# Reshaping a nanobody against a Streptomyces SH3b domain

The nanobody studied here covers a surface of short strands and loops on an SH3b domain-containing protein from Streptomyces. This surface offers exposed aromatic rings, small aliphatic side chains and backbone groups free to form hydrogen bonds, with charged residues nearby.

Target sequence: MSIRKAAAALVATAALTLGALATTPSLAAADSEGQKAQAAPAAPAGQANPYPYRGKVLGNSVVYKRAKPTTRSDILGWADSGTIVRIQCKVIGQNVLGNNRWYRVPVRGGGYGYMSARYVLNLDRIPFCRP

Starting nanobody: QLQLQESGPGLVKPSETLSLTCTVSGGSVSSGLYLWGWIRQPPGKGLEWIGHIIASGSARYNPSLENRVTISVDTSKNQFSLKLSSVTAADTAVYYCARGVPVDPIILRVKYDYRGQGTLVTVSS

The predicted pose of the binder on its target:
């Protein structure tokens, strides 16, 4: 059962009118660019994988996928805490609690969106997206 | 002048499907900045969140109802809808559609800033 989904539902459906300040998870997920490069698991020969890298969604909350690497862009979906998301690359975008990295991830129906790296622990070294 | 208007039958027989539509005017269900939600209030009880949907069709539901609830969006009609299957007398309530705004820019937590007038749905033989 999604604990954060239920908590958000209670805020939205309870007699509480609004304005509860969201509690951010304590983990400031910084991009781990300083880690030694690990050999990526060998991809099966002949496969093209546009999202070869992995990240784990942190905390106990559901995290938005945004159309641009900002919180002022369209919501394209979300990912539940504790799940593994697939990542193509990272970009510099809006600073979120000290972290300006955003991961390009797939969205429902095709295409991609962006998740703040503040709430995603990279499990692989993630390159910057090419211009 | 955003307005939300619920429509649908006010009387539903037990075991059947409750079906409601919300028509949005003065705004667009296609907006990616908002979530479109359903909330109900059983007689003498507090508000209960049913679920919400975004323009892409992704939906999230109250776990207590998720086995029986479907929310959908029809951008061509500027509407979103609720279906609740296998209803019982416990599903008698005033049903509201609402526009949701994220209160946290990253974490899914929603404030409903506009709401329809509500429609009473009675489940009775």
């Amino acid at each position: 059962m999604s604990i954060r989904k239920a908590a958000a539902a209670l805020v939205a459906t309870a007699a509480l009118t609004l304005g509860a300040l969201a509690t951010t998870p304590s983990l400031a997920a910084a991009d781990s660019e300083g880690q030694k490069a690990q050999a990526a698991p060998a991809a099966p020969a002949g496969q093209a994988n546009p999202y070869p890298y992995r990240g784990k969604v942190l905390g106990n909350s559901v995290v938005y996928k945004r159309a641009k690497p900002t919180t002022r862009s369209d919501i394209l979906g979300w990912a539940d805490s504790g799940t593994i998301v697939r990542i193509q690359c990272k970009v510099i975008g809006q600073n979120v609690l000290g972290n300006n990295r955003w991961y390009r991830v797939p969205v429902r129906g095709g295409g991609y969106g962006y998740m703040s790296a503040r709430y995603v622990l990279n499990l692989d070294r993630i390159p910057f997206c090419r211009p | 002048q955003l307005q939300l208007q619920e429509s649908g039958p006010g009387l539903v027989k037990p075991s059947e499907t409750l079906s409601l539509t919300c028509t949005v005017s003065g705004g667009s269900v296609s907006s990616g900045l908002y979530l479109w939600g359903w909330i109900r209030q059983p007689p003498g009880k507090g508000l209960e969140w049913i679920g919400h949907i975004i323009a892409s069709g992704s939906a999230r539901y109250n776990p207590s109802l998720e086995n029986r609830v479907t929310i959908s969006v029809d951008t061509s009609k500027n509407q979103f809808s609720l279906k609740l299957s296998s209803v019982t007398a416990a599903d008698t309530a005033v049903y509201y559609c609402a526009r949701g705004v994220p209160v946290d820019p990253i974490i899914l937590r929603v404030k409903y800033d506009y709401r329809g007038q509500g429609t009473l749905v009675t489940v009775s033989s």

All structures and binding changes come from a computational model's assessment of each variant, and none has been measured.

At the start, Ile106 and Leu108 in the binder's CDR3 form backbone-to-backbone hydrogen bonds with target Tyr64 and Val62, respectively, as CDR1's Gly32 does with target Ile75. CDR2 gathers around target Trp78, and its Arg60 forms a salt bridge with target Asp80. Each mutant is made from, and compared with, the current lead, meaning the best design so far. Only binder residues are changed.

## Mutant 1

Three changes come together: Gly57 to Trp, Asp104 to Ile and Tyr112 to Phe. The original residues only graze target Arg108, Tyr64 and Ala12, respectively. Predicted binding is much weaker, and the starting design is retained. The mutant cannot be placed reliably on the target. Replacing glycine with tryptophan may distort CDR2, although either CDR3 change could contribute.

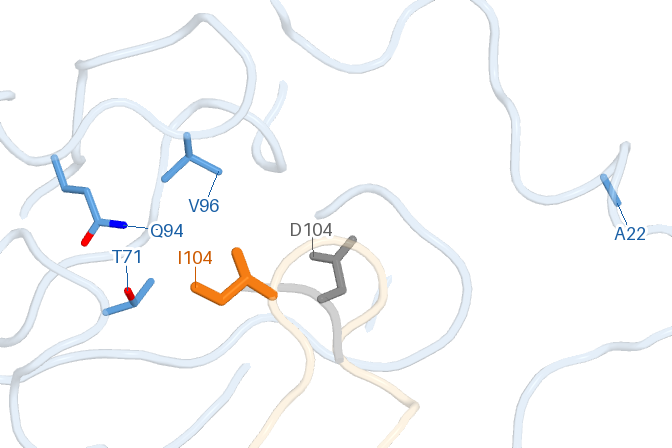
Asp104 to Ile, with the old side chain gray, the new one orange, and target Ala22, Thr71, Gln94 and Val96 blue. Throughout, dashed lines are the polar contacts of just the one model drawn; the text counts only contacts that most of the models share.

## Mutant 2

The change is Ser56 to Ala in CDR2, where the serine's backbone hydrogen-bonds to target Arg108. It is predicted to be beneficial, and this mutant becomes the current lead. The binder shifts and Ala56 rests against target Leu76, while binder Ile107 leaves target Ser61. A methyl group probably suits the nonpolar leucine better than a hydroxyl does.

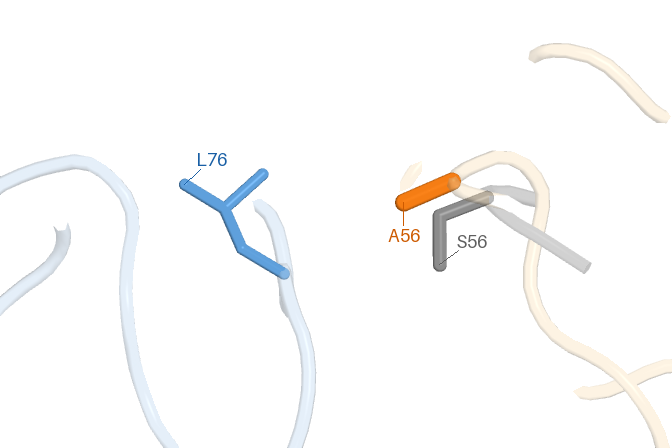
Ser56 to Ala, beside target Leu76.

## Mutant 3

This mutant combines Leu33 to Ile, Ala56 to Ser and Arg109 to Thr. Leu33 lies against target Ser73, Ala56 meets target Leu76, and Arg109 brushes target Tyr64. The set is expected to reduce affinity greatly and is discarded. Ser56 hydrogen-bonds to target Leu76 and Arg108, but Ile33 makes only glancing contacts and Thr109 has no lasting partner. Undoing the alanine probably explains part of the loss, despite the added hydrogen bonds.

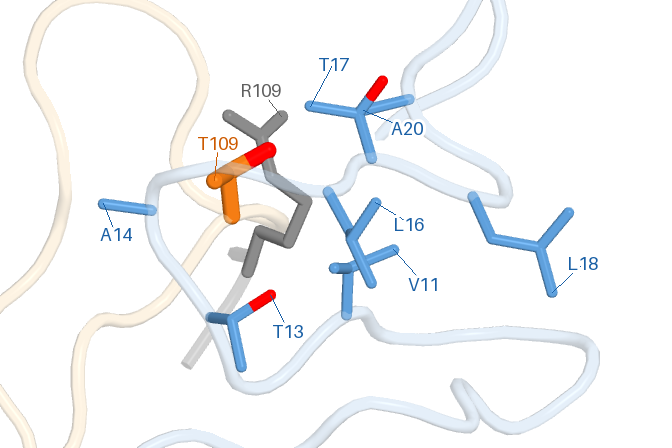
Arg109 to Thr, with target Val11, Thr13, Ala14, Leu16, Thr17, Leu18 and Ala20.

## Mutant 4

CDR2 receives His52 to Leu, Ala56 to Trp and Arg60 to Val. His52 skims target Trp78, Ala56 touches target Leu76, and Arg60 contacts target Trp78 and pairs with Asp80. The combination is predicted to be strongly deleterious and is dropped. No dependable binding arrangement emerges. Loss of the salt bridge and crowding at position 56 are both plausible causes.

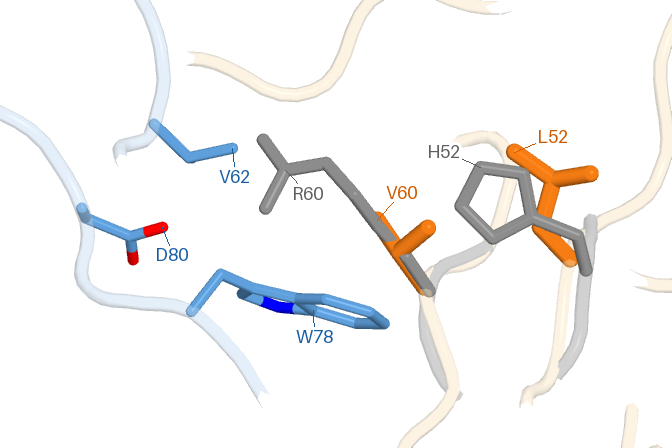
Arg60 to Val and His52 to Leu, superimposed on the earlier design's pose, with target Val62, Trp78 and Asp80.

## Mutant 5

Leu33 to Lys replaces the CDR1 residue that leans on target Ser73. The change is predicted to be neutral, so the current lead stands. Lys33 forms a salt bridge with target Asp74, while binder Ile107 regains target Ser61 and binder Ile106 loses target Ser116. The charge pair may do little more than repay the cost of shedding water.

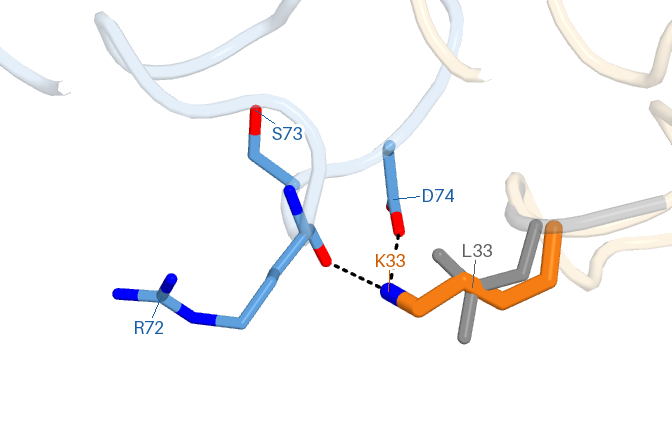
Leu33 to Lys, with target Arg72, Ser73 and Asp74.

## Mutant 6

Ile54 to Tyr is paired with Tyr112 to Leu. Ile54, in CDR2, nestles among target Ile75, Leu76 and Trp78, whereas Tyr112 has no persistent contact. Predicted binding is far weaker, and neither change is kept. The modelled placement is uncertain. Tyrosine may be too large for this hydrophobic patch, but its effect is not isolated.

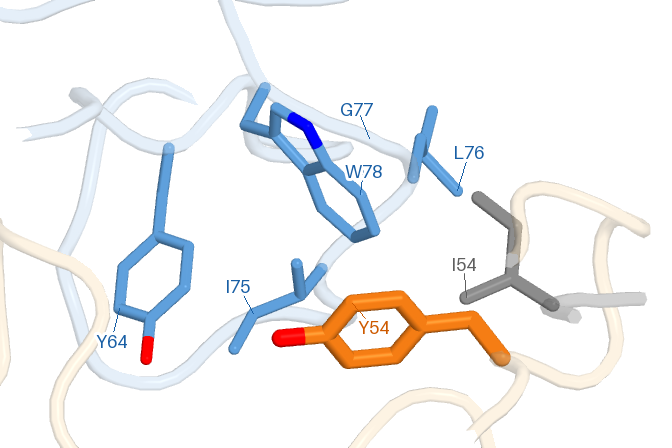
Ile54 to Tyr, with target Tyr64, Ile75, Leu76, Gly77 and Trp78.

## Mutant 7

Leu33 to Lys is paired with Ile54 to Val. The leucine touches target Ser73, and the isoleucine touches target Ile75, Leu76 and Trp78. The pair is expected to enhance affinity and enters the current lead.

Val54 keeps only the Trp78 contact, and Lys33 grazes target Arg72 and Asp74. As the binder resettles, its His52 meets target Trp78 and its Ser58 hydrogen-bonds to the backbone of target Leu76. Since Lys33 alone appears neutral, valine seems to make the difference, perhaps by letting neighboring CDR2 residues fit more closely.

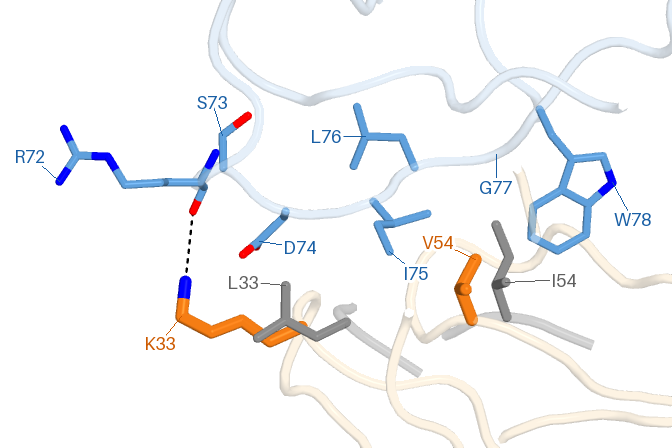
Ile54 to Val and Leu33 to Lys, with target residues Arg72 through Trp78.

## Mutant 8

Ala59 to Tyr enlarges a CDR2 residue that scarcely reaches target Trp78. The change is predicted to be deleterious, and alanine stays. Tyr59 lies against target Arg108, but accommodating the ring may cost more than this contact returns.

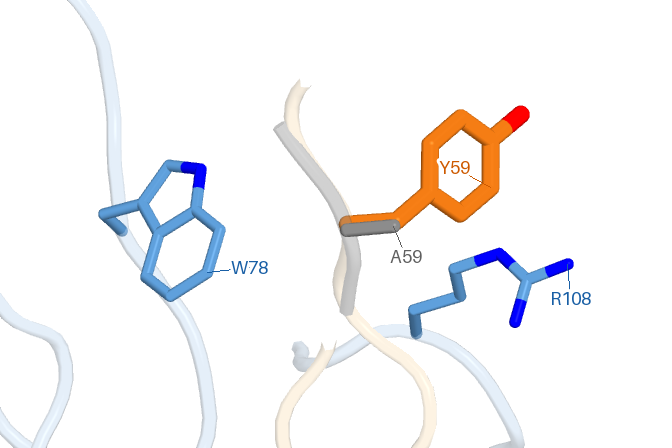
Ala59 to Tyr, with target Trp78 and Arg108.

## Mutant 9

Ala59 to Trp accompanies Lys111 to Tyr. The alanine is at the fringe of target Trp78, and the CDR3 lysine has no regular partner. Predicted binding is weaker, leaving the current lead unchanged. In a shifted pose, Trp59 meets target Gly34 and Tyr111 meets target Ala12 and Ala15. The result again suggests that large rings are unsuited to position 59, though Tyr111 may share responsibility.

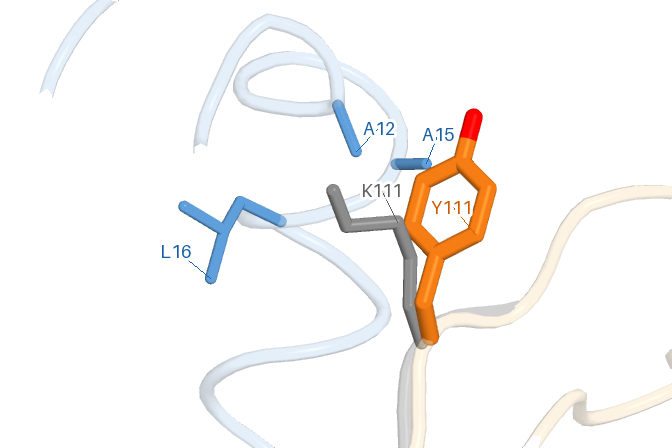
Lys111 to Tyr, with the old binder superimposed on the new pose, near target Ala12, Ala15 and Leu16.

## Mutant 10

The changes are Leu35 to Phe in CDR1 and Arg109 to Lys in CDR3. Leu35 contacts target Trp78, while Arg109 lightly touches target Val11 and Tyr64. Together they are predicted to be beneficial, and both are carried forward. Phe35 settles against target Tyr64 and Ile75, Lys109 still brushes Tyr64, and binder His52 withdraws from target Trp78. Aromatic packing is a likely explanation, although the two changes are not tested separately.

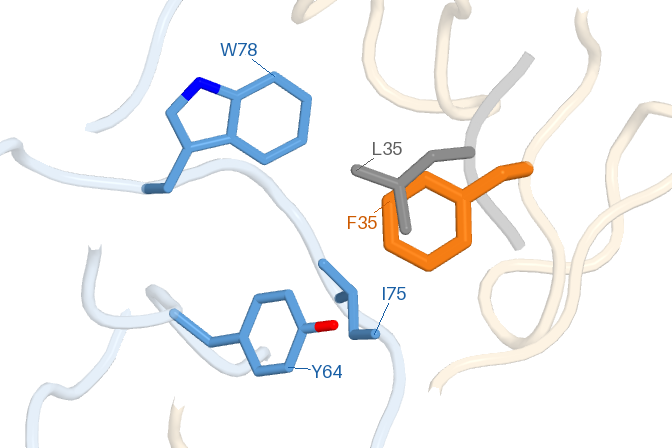
Leu35 to Phe, with target Tyr64, Ile75 and Trp78.

## Mutant 11

Ser31 to Asn, Tyr34 to Leu and Lys111 to Arg alter residues that have no sustained contact with the target. Predicted binding is stronger, and all three join the current lead. The new residues also lack stable contacts, but the pose adjusts and binder Lys33 now rests on target Ser73. Direct contacts of the changed residues do not explain the gain, which may arise through loop shape.

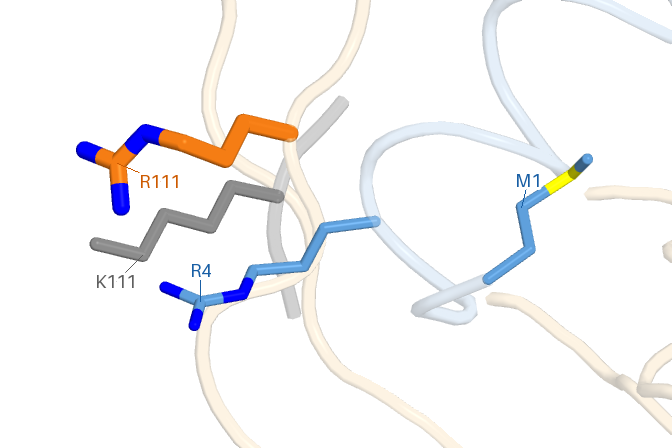
Lys111 to Arg, with target Met1 and Arg4.

## Mutant 12

Val54 to Tyr is combined with Pro105 to Asp. Val54 touches target Trp78, while Pro105, in CDR3, sits against target Thr71 and hydrogen-bonds through its backbone to target Arg66. The pair is expected to reduce affinity sharply and is not adopted.

Asp105 preserves the proline's contacts, and Tyr54 reaches target Ile75 as well as Trp78. However, binder Gly32 loses its hydrogen bond to Ile75, binder Phe35 moves from Ile75 to Trp78, and binder Lys33 leaves target Ser73. The tyrosine may displace CDR1, in keeping with mutant 6, though a cost from aspartate cannot be excluded.

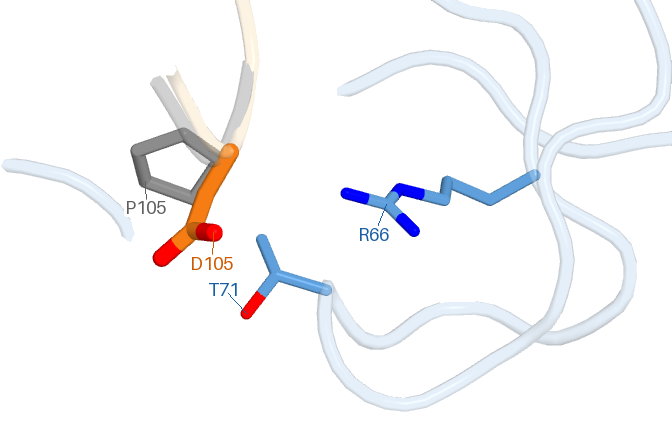
Pro105 to Asp, with target Arg66 and Thr71.

## Mutant 13

This mutant carries Lys33 to His, Pro105 to Asn and Leu108 to Met. In the current lead, Lys33 touches target Ser73 and forms a salt bridge with Asp74, Pro105 engages target Arg66 and Thr71, and Leu108 lies among target Val62, Tyr64 and Trp78. Predicted binding is essentially unchanged, and the changes are not kept. His33 contacts target Arg72 and Ser73 without the salt bridge. Asn105 and Met108 reproduce their predecessors' contacts, including the backbone hydrogen bonds, which may explain the tolerance.

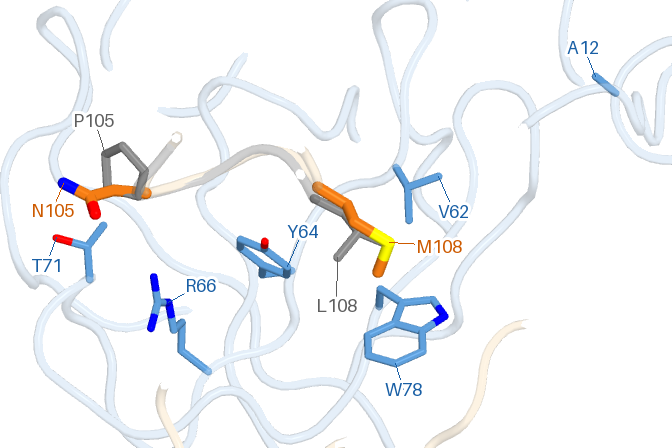
Leu108 to Met and Pro105 to Asn, with target Ala12, Val62, Tyr64, Arg66, Thr71 and Trp78.

## Mutant 14

Phe35 to Val comes with Tyr112 to Asp. Phe35 lies against target Tyr64 and Ile75, and Tyr112 skims target Ala7 and Ala8. The combination is predicted to be deleterious and is set aside. Neither new residue holds a target contact, although binder His52 returns to target Trp78. Valine is probably too short to replace the ring, and the new charge may also matter.

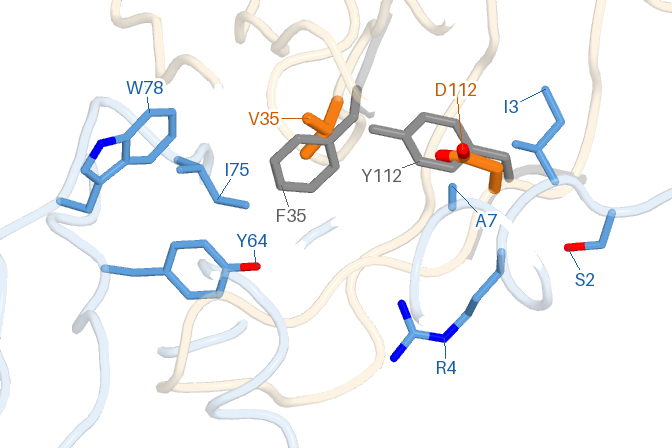
Tyr112 to Asp and Phe35 to Val, with target Ser2, Ile3, Arg4, Ala7, Tyr64, Ile75 and Trp78.

## Mutant 15

Val54 to Leu and Pro105 to Gly replace residues that rest on target Trp78 and Thr71, respectively. The pair is predicted to be neutral, and the current lead remains. Leu54 adds contact with target Ile75. Gly105 loses target Thr71 but keeps the backbone hydrogen bond to target Arg66, and binder Ile106 gains target Trp102. These gains and losses may cancel.

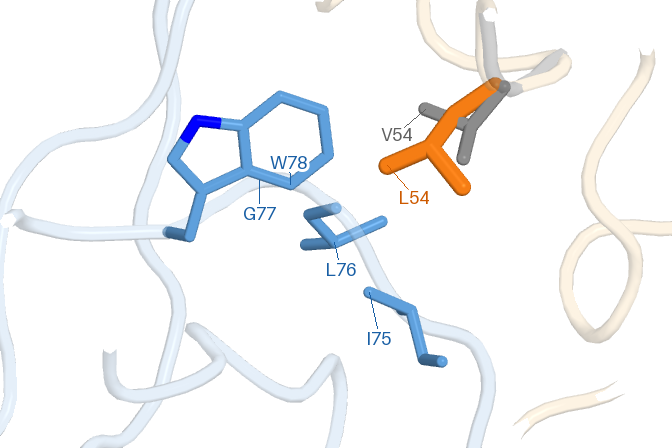
Val54 to Leu, with the old binder superimposed on the new pose, beside target Ile75, Leu76, Gly77 and Trp78.

## Mutant 16

The changes are Phe35 to Ile, Pro105 to Gln and Ile106 to Trp. Phe35 contacts target Tyr64 and Ile75, Pro105 engages target Arg66 and Thr71, and Ile106 fits among target Thr71, Val96 and Tyr119. Predicted binding is much weaker, so none is retained. Ile35 hardly reaches the ring's former partners, while Gln105 keeps the proline's contacts. Trp106 retains the backbone hydrogen bond to target Tyr64 but loses Thr71. Reduced packing at position 35 and excess bulk at 106 may both contribute.

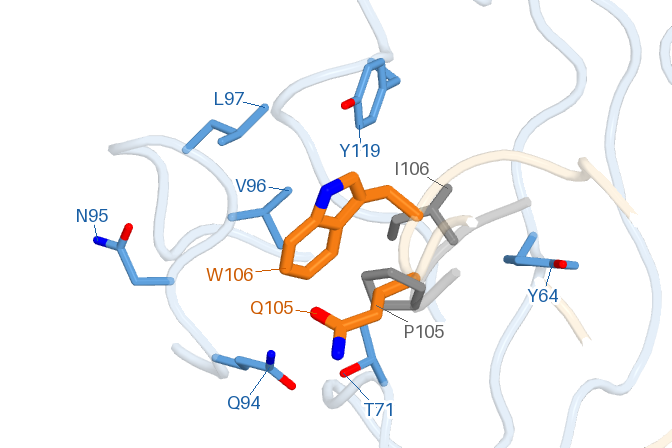
Ile106 to Trp and Pro105 to Gln, with target Tyr64, Thr71, Gln94, Asn95, Val96, Leu97 and Tyr119.

## The resulting design

The best design is mutant 11, which has a confidently modelled interface and far stronger predicted binding than the start. It carries Ser31 to Asn, Leu33 to Lys, Tyr34 to Leu, Leu35 to Phe, Ile54 to Val, Ser56 to Ala, Arg109 to Lys and Lys111 to Arg.

Final sequence: QLQLQESGPGLVKPSETLSLTCTVSGGSVSNGKLFWGWIRQPPGKGLEWIGHIVAAGSARYNPSLENRVTISVDTSKNQFSLKLSSVTAADTAVYYCARGVPVDPIILKVRYDYRGQGTLVTVSS

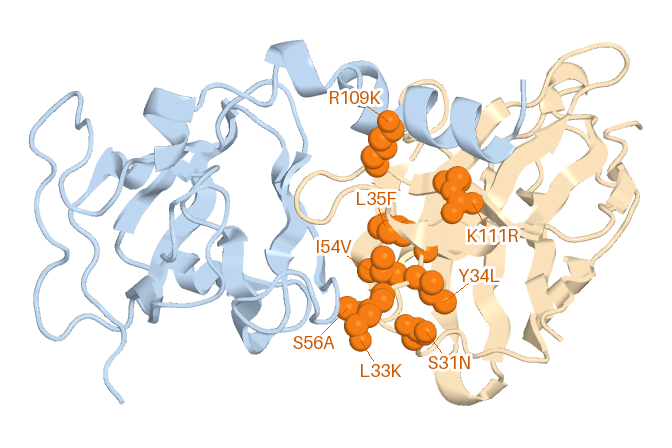
The final complex, with the target pale blue, the binder pale orange and side chains that differ from the start as orange spheres.

## What the target wants from a binder

The predictions favor a CDR3 that pairs its backbone with target Val62 and Tyr64 and presents aliphatic side chains at binder positions 106 to 108. Methionine appears tolerated at 108. Position 105 hydrogen-bonds through its backbone, and asparagine and glycine each occur there in a mutant predicted to be neutral.

In CDR2, the predictions favor compact side chains around target Leu76 and Trp78: valine at 54, and alanine at 56 and 59. Binder Ser58 supplies a hydrogen bond, and binder Arg60 pairs with target Asp80 in every lead. In CDR1, the favored arrangement has Phe35 against target Tyr64 and Ile75, with the Gly32 backbone hydrogen bond intact. The salt bridge from binder Lys33 seems dispensable.

The changes to avoid are large aromatic residues at binder positions 54, 56, 57, 59 and 106, smaller branched residues in place of Phe35, and removal of Arg60. Of these, only tyrosine at 59 is tested alone, so the other warnings are inferred from combinations. On this surface, the predictions reward a close fit of the loops more consistently than added bulk.